Mutating a nanobody against a Clostridium CARDB domain-containing protein

The target is a CARDB domain-containing protein from Clostridium: MYVIPQVLPTIFVVNKSDQDLEDIFITIEDYRAKDPKIKKIKCGDTKTISIYNRGYAGTKALYLYHYDKNNVKHQYIIYDQMTAGYCNNIRVLITSVDKTGSLHFSVTLDYDNTRTH

The binder starts as this nanobody, numbered sequentially along its chain: DVQLVESGGGLVNPGGSLRLSCAASGRTISNAAVGWFRQAPGKEREFVVAIARSTPFPDAVSLEGRFTISRDNAKNTVYLQINSLRPEDTAVYYCASSEPGETGSLRAPGFYDYWGQGTLVTVSS

Backbone model:
Amino acid sequence: MYVIPQVLPTIFVVNKSDQDLEDIFITIEDYRAKDPKIKKIKCGDTKTISIYNRGYAGTKALYLYHYDKNNVKHQYIIYDQMTAGYCNNIRVLITSVDKTGSLHFSVTLDYDNTRTH
Amino acid sequence: DVQLVESGGGLVNPGGSLRLSCAASGRTISNAAVGWFRQAPGKEREFVVAIARSTPFPDAVSLEGRFTISRDNAKNTVYLQINSLRPEDTAVYYCASSEPGETGSLRAPGFYDYWGQGTLVTVSS
């Protein structure tokens, strides 16, 4: 094992739906840079992405968003209690896309069952 | 438990404005997502706009700049400013809040745990 734990959170987006997903964005509340984007996640694939989460007090919400075929924005809270410097993995398991274009998903974290807010 | 009470509805002429209020009691909603939904006669309830913490999430309807959400944490209250009202905006407007820490779709009614009883907005034709 080498030297330093990761310093930014890694978001794993796991596509267990029956269709390819395109243009999946990640952002944090009041983010002041270009939102990170995953261009494509094929059916059955997993993609990873990171986001800068420092320079603020308290907690902020982490969002995932995309646009459906009618260009309607769909937004999701995937982690609501992100402190500055949080760096553990966040796993978003997408299980289906419903007929309105909304994603159905669950979220798990890569640390023990204790949380600090 | 959270109790939400909407107010500010009424009869208004086309082109007018209203500010709806959603006052929360029981506990603070400062860390909760709050959404506004509306239900017109004969139609299903539809998403209008939400705010999570300080970040608004407008729908396509609000992309015309007519619907603005804001939050005043000191008063434990969320507001919906509706400008340039049109007859098709006639509906009962509901506010809803989530438990803090919940994940899910801000557009989905099932994401929200607490609902107000609604306030009627009527835009005369």
């Amino acid at each position: 094992m080498y030297v330093i734990p990761q310093v930014l959170p890694t978001i794993f987006v796991v596509n267990k739906s029956d269709q390819d997903l395109e243009d999946i964005f990640i952002t944090i509340e009041d983010y002041r840079a270009k939102d990170p984007k995953i261009k494509k996640i094929k059916c059955g694939d997993t993609k990873t992405i990171s986001i800068y989460n420092r320079g603020y007090a308290g907690t902020k919400a982490l969002y995932l968003y995309h646009y459906d075929k009618n260009n309607v924005k769909h937004q999701y809270i995937i982690y609501d209690q992100m402190t500055a410097g949080y760096c553990n993995n966040i796993r978003v398991l997408i299980t289906s896309v419903d007929k309105t274009g909304s994603l159905h998903f669950s979220v798990t974290l890569d640390y023990d069952n204790t949380r600090t807010h | 438990d959270v109790q939400l009470v909407e107010s500010g509805g009424g009869l208004v002429n086309p082109g007018g404005s209203l500010r709806l209020s959603c006052a929360a009691s029981g506990r603070t909603i400062s860390n909760a997502a709050v959404g506004w939904f509306r239900q017109a006669p004969g139609k299903e309830r539809e998403f209008v706009v939400a705010i999570a913490r300080s970040t608004p999430f407008p729908d396509a309807v609000s992309l015309e700049g007519r619907f603005t959400i804001s939050r005043d944490n000191a008063k434990n209250t969320v507001y919906l400013q509706i400008n340039s009202l049109r007859p098709e905006d006639t509906a009962v407007y509901y506010c809803a809040s989530s438990e803090p820490g919940e994940t899910g779709s801000l557009r989905a009614p099932g994401f929200y745990d607490y609902w107000g009883q609604g306030t009627l907005v009527t835009v005369s034709s």

All the structures and binding effects here are computed predictions, not measurements.

1. Incorporating A52V+P100L+F111L into the binder is predicted to reduce affinity sharply. In the starting design, A52 in CDR2 rests against target Y63 and hydrogen-bonds to it through its backbone. In CDR3, P100 grazes target D80 and F111 leans on target I77. The variant cannot be placed reliably on the target, so we cannot tell which mutation does the damage. We keep the starting design.

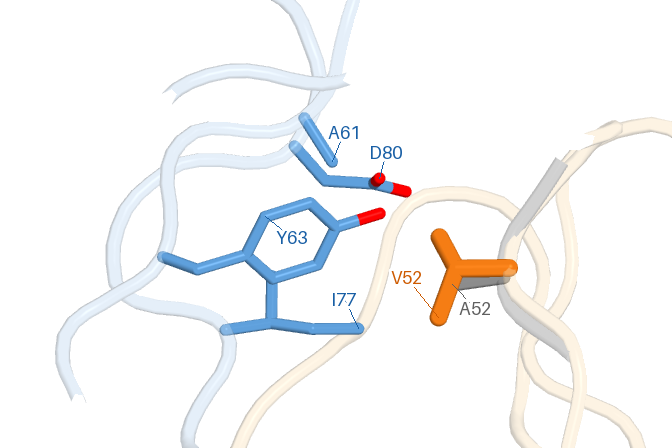
A52V is overlaid on the earlier pose near target A61, Y63, I77 and D80, with the old side chain gray, the new one orange and target residues blue. In every panel, a dashed line is a polar contact in that particular model; the description keeps to bonds found in a majority of the models.

2. Against the target, G101R+R107Y makes for a worse predicted binder. Both positions are in CDR3, where the backbone of G101 hydrogen-bonds to target D80 and R107 lies against target H74. Replacing a flexible glycine may strain the loop, but there is no dependable model of the new contacts to check, and neither mutation is kept.

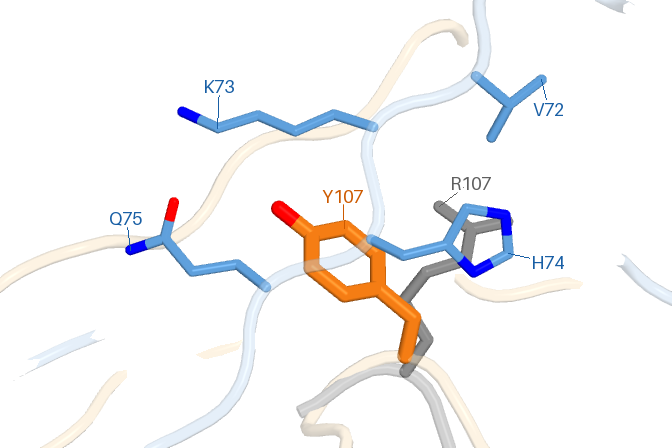
R107Y is shown beside target V72, K73, H74 and Q75.

3. The computed binding verdict on E102R+G104T is much worse, so the starting design stays. Binder E102 only brushes target I77 and D80, whereas G104 forms a backbone-to-backbone hydrogen bond with I77, in one of the target's strands. A branched threonine might obstruct that close approach, although the variant gives no trustworthy complex to inspect.

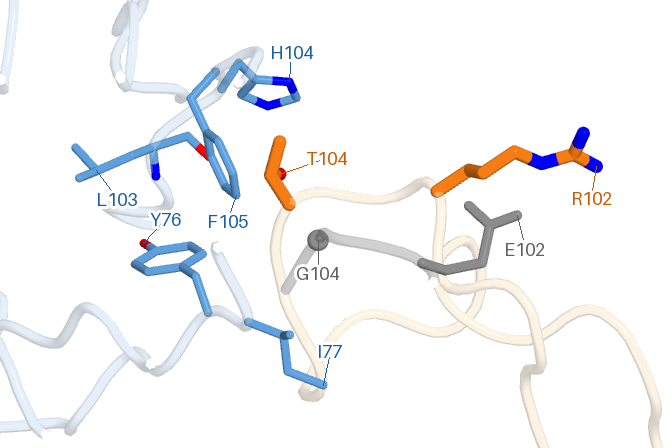
G104T and E102R are overlaid on the earlier pose near target Y76, I77 and F105.

4. G101L+S105W yields a binder that is expected to grip the target far less firmly than the best design so far. Two small CDR3 residues become bulky and hydrophobic: G101, whose backbone bonds to target D80, and S105, which sits against target Y76. Crowding is plausible, but the variant's placement is too uncertain to show it. We drop both mutations.

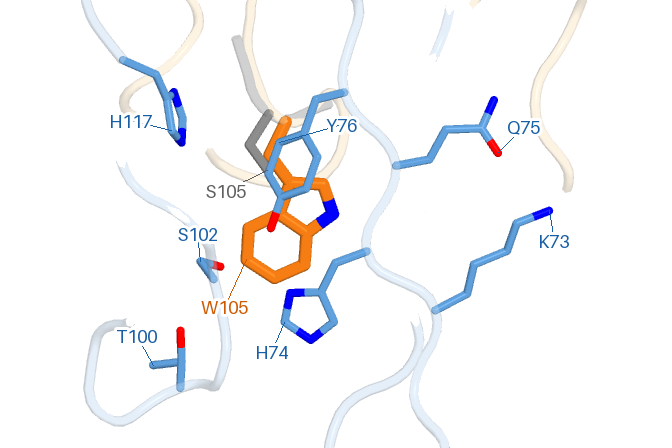
S105W is shown with target H74, Y76 and S102.

5. Where A52N+T103S is made, predicted affinity climbs. Binder A52 contacts only target Y63, while N52 hydrogen-bonds to target Y63 and D80 and also touches I77. Binder S103 gives up threonine's contact with target I77, stays against I78 and adds a hydrogen bond to the I78 backbone. The added polar bonds probably help, though neither mutation can take the credit alone. We carry both forward.

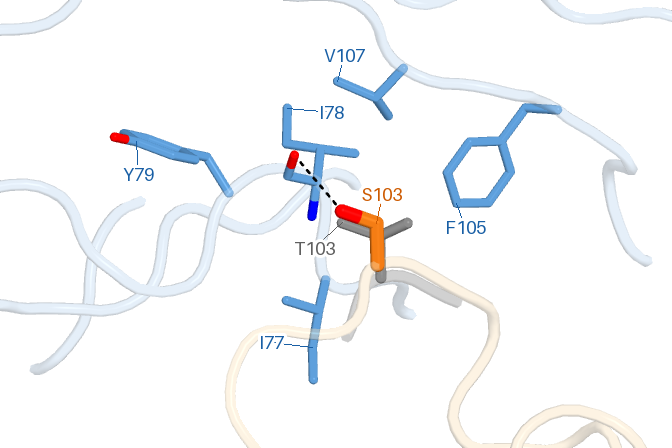
T103S is shown beside target I77, I78 and Y79.

6. Incorporating D59Q+G104F is expected to cut affinity severely, and we leave it behind. In the best design so far, D59 in CDR2 forms a salt bridge with target K73, which neutral glutamine cannot do. Phenylalanine adds a large ring where binder G104 meets the backbone of target I77. Either could hurt, and no clear binding arrangement emerges to separate them.

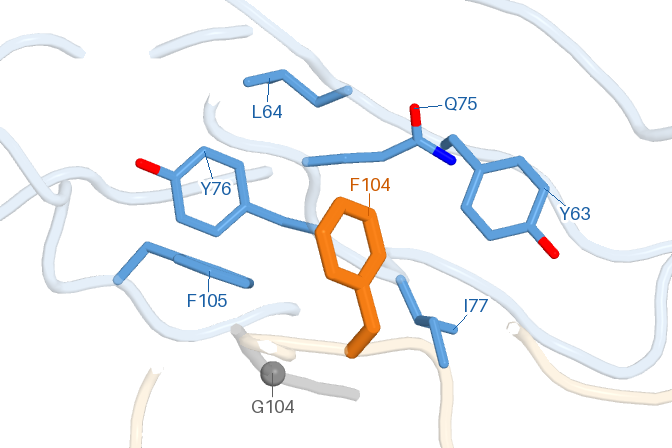
G104F is overlaid on the earlier pose near target Y63, Q75, Y76 and I77.

7. Against the target, P100K+G104T makes for a far worse modelled binder, with no convincing docked position. Binder P100 has no stable contact to lose, although proline may help shape CDR3. Suspicion falls again on replacing binder G104, whose lack of a side chain may permit its backbone bond to target I77. Neither mutation stays.

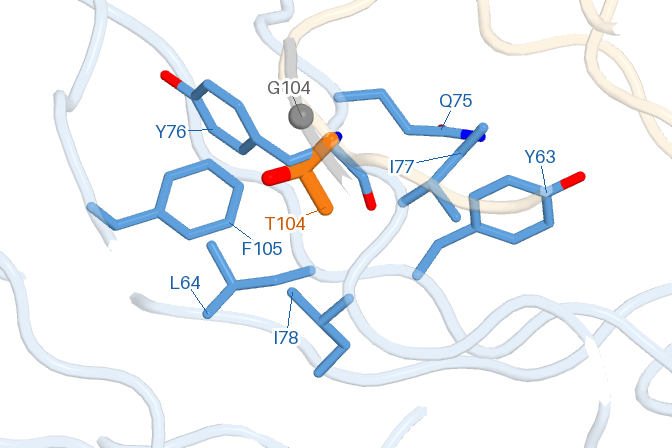
G104T is overlaid on the earlier pose near target Y76, I77 and I78.

8. For N52R+S103L, the predicted verdict is much weaker binding. Binder R52 trades asparagine's hydrogen bonds to target Y63 and D80 for a salt bridge with E29 and contact with A61. Binder L103 spreads across target I77 through D80 and V107, but loses the bond to the I78 backbone. Meanwhile, binder R53 loses its salt bridge and hydrogen bond to target D80, and its contact with K60. Adjacent arginines may compete for this acidic patch, and we discard the pair.

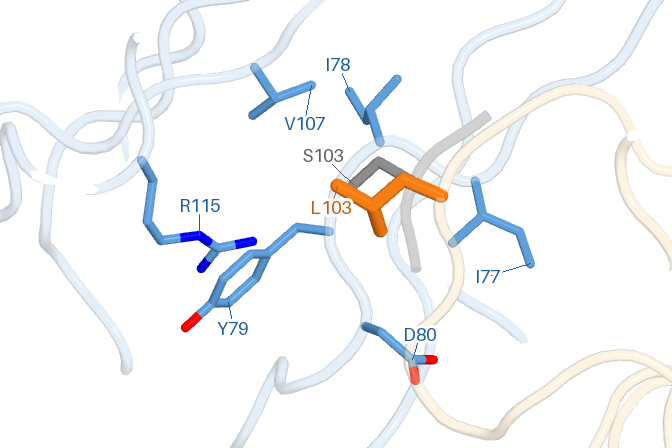
S103L is shown among target I77, I78, Y79, D80 and V107.

9. N52D+R53H+G104S yields a binder predicted to hold on far less firmly than the best design so far, so it is set aside. Binder D52 puts a negative charge where asparagine bonds to the acidic target D80. Histidine, shorter and mostly neutral, is unlikely to maintain binder R53's salt bridges with target E29 and D80. The glycine facing target I77 goes too. Without a reliable complex, these explanations remain inferences.

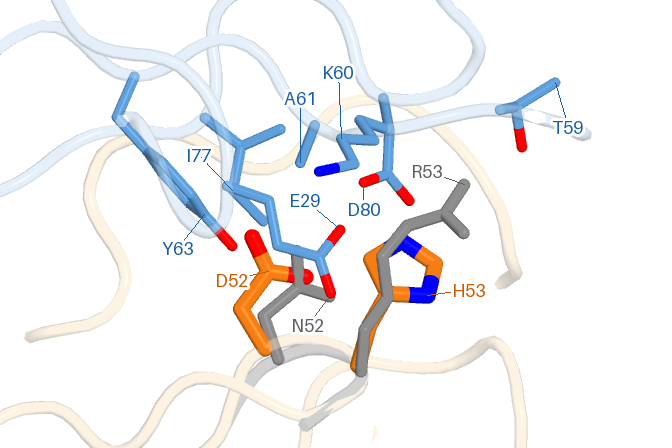
R53H and N52D are overlaid on the earlier pose near target E29, T59, Y63 and D80.

10. Where A33L+G104D+R107Q is made, computed affinity falls steeply. A33 in CDR1 only skims target I77, binder G104 bonds to that residue's backbone, and binder R107 rests on target H74. Aspartate would bring both bulk and charge close to the target strand, but the new contacts cannot be established. We keep none of these mutations.

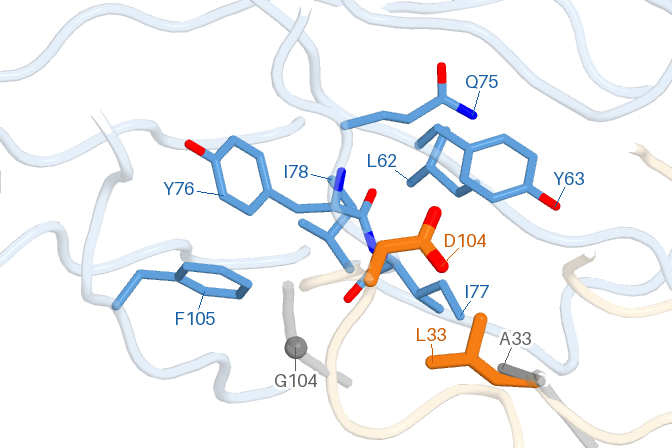
G104D and A33L are overlaid on the earlier pose near target Y63, Y76 and I77.

11. Incorporating E102R+S105E is predicted to boost affinity. Binder E105 keeps serine's contact with target Y76, adds contact with H74, and hydrogen-bonds to target H74 and S102. Binder R102, like the glutamate before it, hardly reaches target I77. Elsewhere, binder R53 and L106 settle against target T59 and Q75 respectively, while binder S103 loses its packing against target I78. Glutamate's longer reach at 105 is the likelier benefit, though it is not tested alone. Both mutations go forward, and the tolerance of E102R here points to G104T as the trouble in round 3.

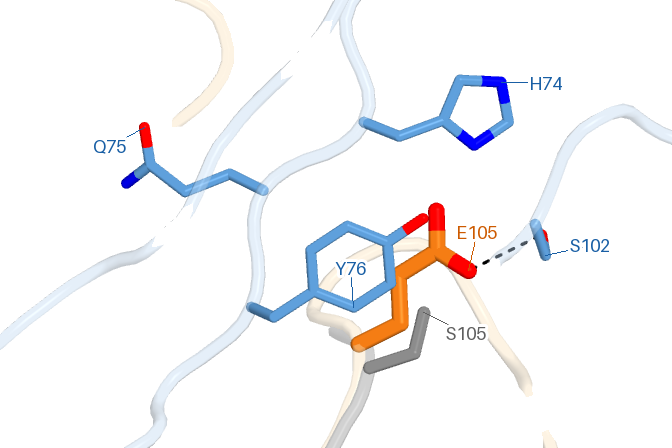
S105E is shown with target H74, Q75, Y76 and S102.

12. Against the target, N52I+R53S makes for a much poorer predicted binder, which we do not keep. Isoleucine has no polar group to take over binder N52's hydrogen bond to target Y63. Serine is short and uncharged, so it seems a poor substitute for binder R53, which bridges target E29 and D80 and bonds to T59. The variant itself finds no well-defined binding position.

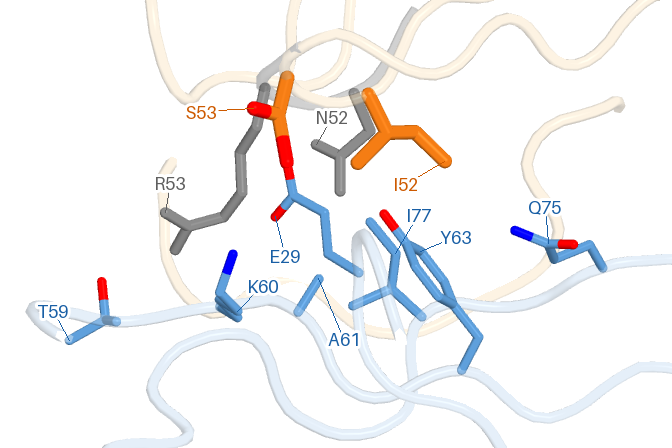
R53S and N52I are shown near target E29, T59, Y63 and I77.

13. The computed verdict on G104S+L106R is a large loss of binding, and the best design so far stands. Binder G104 and L106 pair their backbones with target I77 and Q75 respectively, and the leucine nestles against both. Arginine would put a charge beside the hydrophobic target I77, and even serine may be too much at 104. No credible complex is available to apportion the blame.

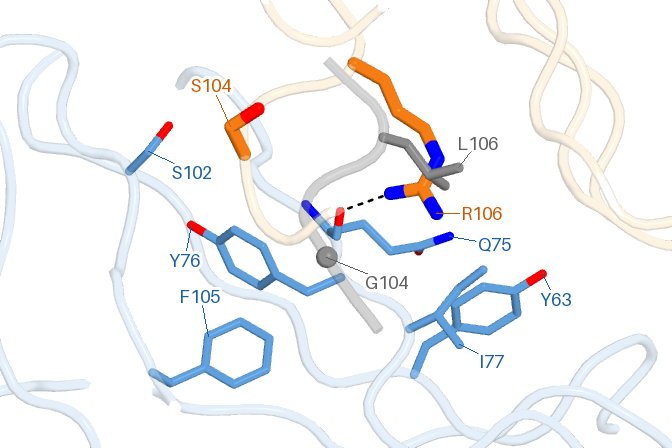
L106R and G104S are shown near target Y63, Q75, Y76 and I77.

14. R53K+S54K yields a binder expected to grip less firmly than the best design so far. Binder K53 stays in the same patch and still bonds to the backbone of target D80, but loses arginine's salt bridges and its hydrogen bonds to target T59. Binder K54 bonds to target E29 through its backbone, replacing serine's bond. Positive charge alone seems insufficient, perhaps because arginine's broad tip can serve several partners at once. We drop both lysines.

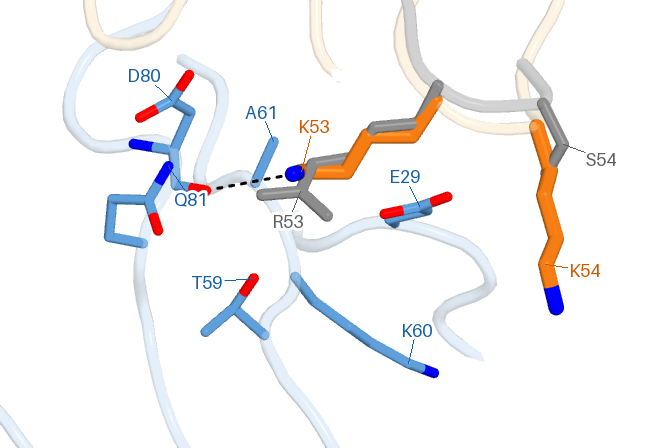
R53K and S54K are shown with target E29, T59, K60 and D80.

15. Where A33Y+R53Q is made, predicted affinity plunges, and the pair is rejected. Tyrosine adds a large ring to CDR1 where alanine scarcely meets target I77. Glutamine removes the charge that binder R53 offers target E29 and D80. Losing that network is a reasonable explanation, but the variant's geometry is unresolved and tyrosine may contribute.

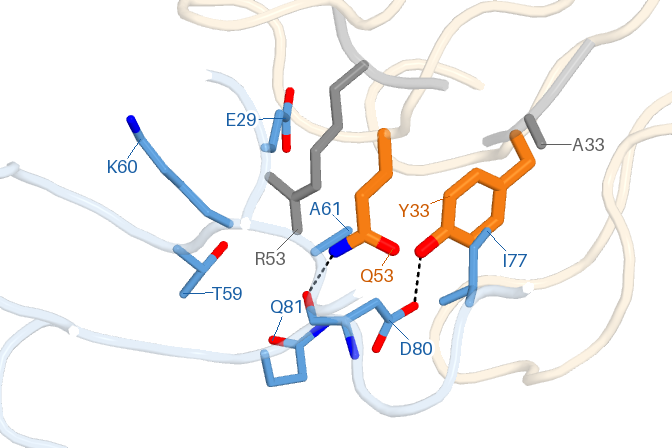
R53Q and A33Y are shown near target E29, T59, I77 and D80.

16. Incorporating N52F+S103N+D113A is expected to raise affinity. Binder F52 exchanges the hydrogen bond to target Y63 for broad contact with A61, Y63, I77 and D80, a surface that appears to suit a flat ring. Binder N103 retains the bond to the backbone of target I78 while fitting against target I77, I78 and F105. Position 113 in CDR3 has no lasting contact before or after. Binder R107 gains contact with target V72, while binder R53 loses its packing against target T59 and its salt bridge with D80. Better packing may outweigh those losses, and all three mutations go forward.

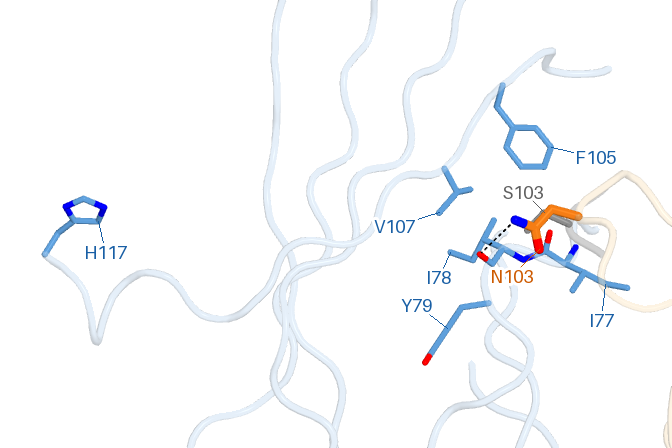
S103N is shown among target I77, I78, Y79 and F105.

17. Against the target, N103M+R107N makes for an essentially unchanged binder in the prediction. Binder M103 loses the hydrogen bond to target I78 but extends its contacts to Y79 and D80. Binder N107 gives up packing against target V72 and H74, keeps the bond to the K73 backbone and adds one to the Q75 backbone. Gains and losses may cancel, and we stay with N103 and R107.

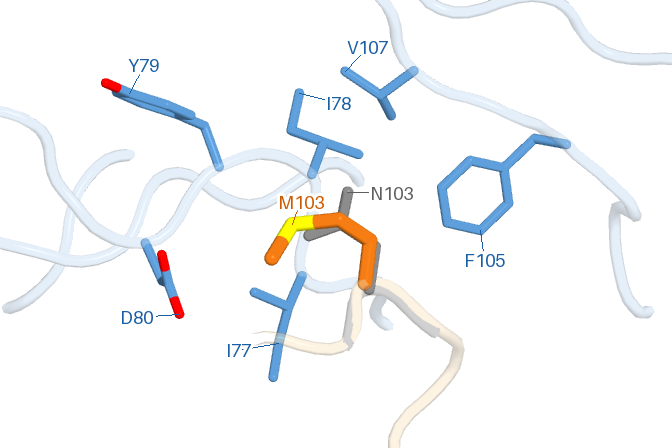
N103M is shown with target I77, I78, Y79, D80 and F105.

18. For L106E+R107S, the predicted verdict is weaker binding. Binder E106 preserves the backbone pairing with target Q75 and the contact with I77, and swaps packing against Q75 for a hydrogen bond. Binder S107, however, loses arginine's hold on target V72, K73 and H74, and binder N103 loses its bond to target I78. The loop probably loosens along the strand, and neither mutation is kept.

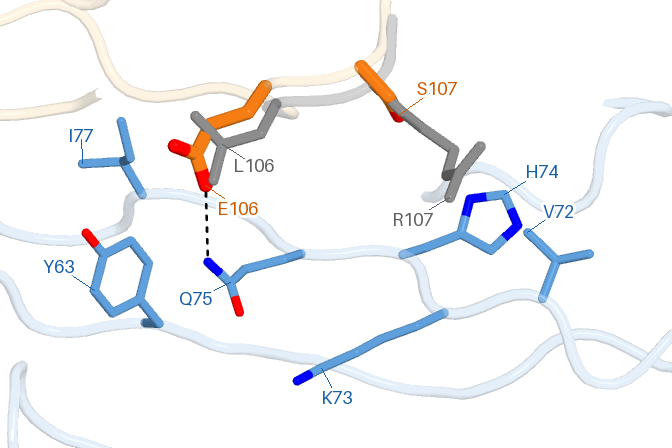
L106E and R107S are shown beside target V72, K73, H74, Q75 and I77.

The best design overall comes from round 16 and is predicted to bind far better than the start, with a confidently modelled interface. It carries A52F+E102R+T103N+S105E+D113A.

Its sequence is: DVQLVESGGGLVNPGGSLRLSCAASGRTISNAAVGWFRQAPGKEREFVVAIFRSTPFPDAVSLEGRFTISRDNAKNTVYLQINSLRPEDTAVYYCASSEPGRNGELRAPGFYAYWGQGTLVTVSS

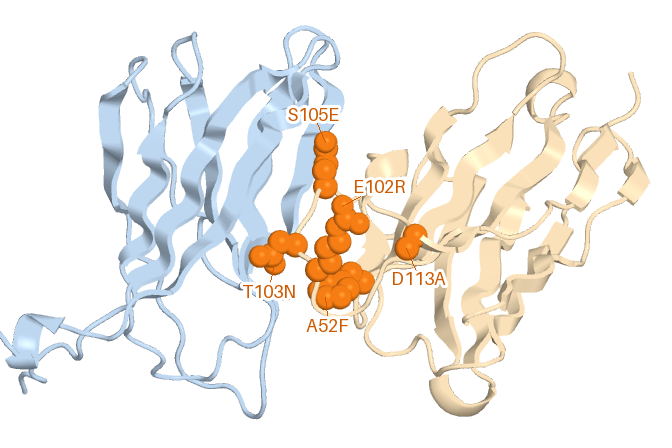
The whole final complex is shown with the target pale blue, the binder pale orange and the side chains that differ from the start as orange spheres.

So what does this target want from a binder? The predictions favor a CDR3 that lies along the target strand from V72 to I78, with the backbones of binder G104 and L106 bonded to target I77 and Q75. Around that pairing, they favor a side chain at 103 that both packs and hydrogen-bonds, such as asparagine, and a glutamate at 105 that reaches target H74 and S102. The hydrophobic binder residues L106 and F111 cover target I77, and binder R107 holds target V72 through H74. There is some latitude here, since methionine at 103 with asparagine at 107 does about as well.

In CDR2, the predictions favor an aromatic ring at 52 against target Y63 and I77, and arginine at 53 to engage target E29, T59 and the D80 backbone. Binder F57, never mutated, adds contact with target K73 and Q75.

Above all, the predictions argue against replacing binder G104 or R53, since every variant that does so fares worse, even with serine at 104 or lysine at 53. They also discourage bulky residues at 101, and charge at 106. At 52, charged side chains and the branched valine and isoleucine appear only in losing variants. Because every round combines mutations, these preferences are inferred from the pattern of outcomes and contacts.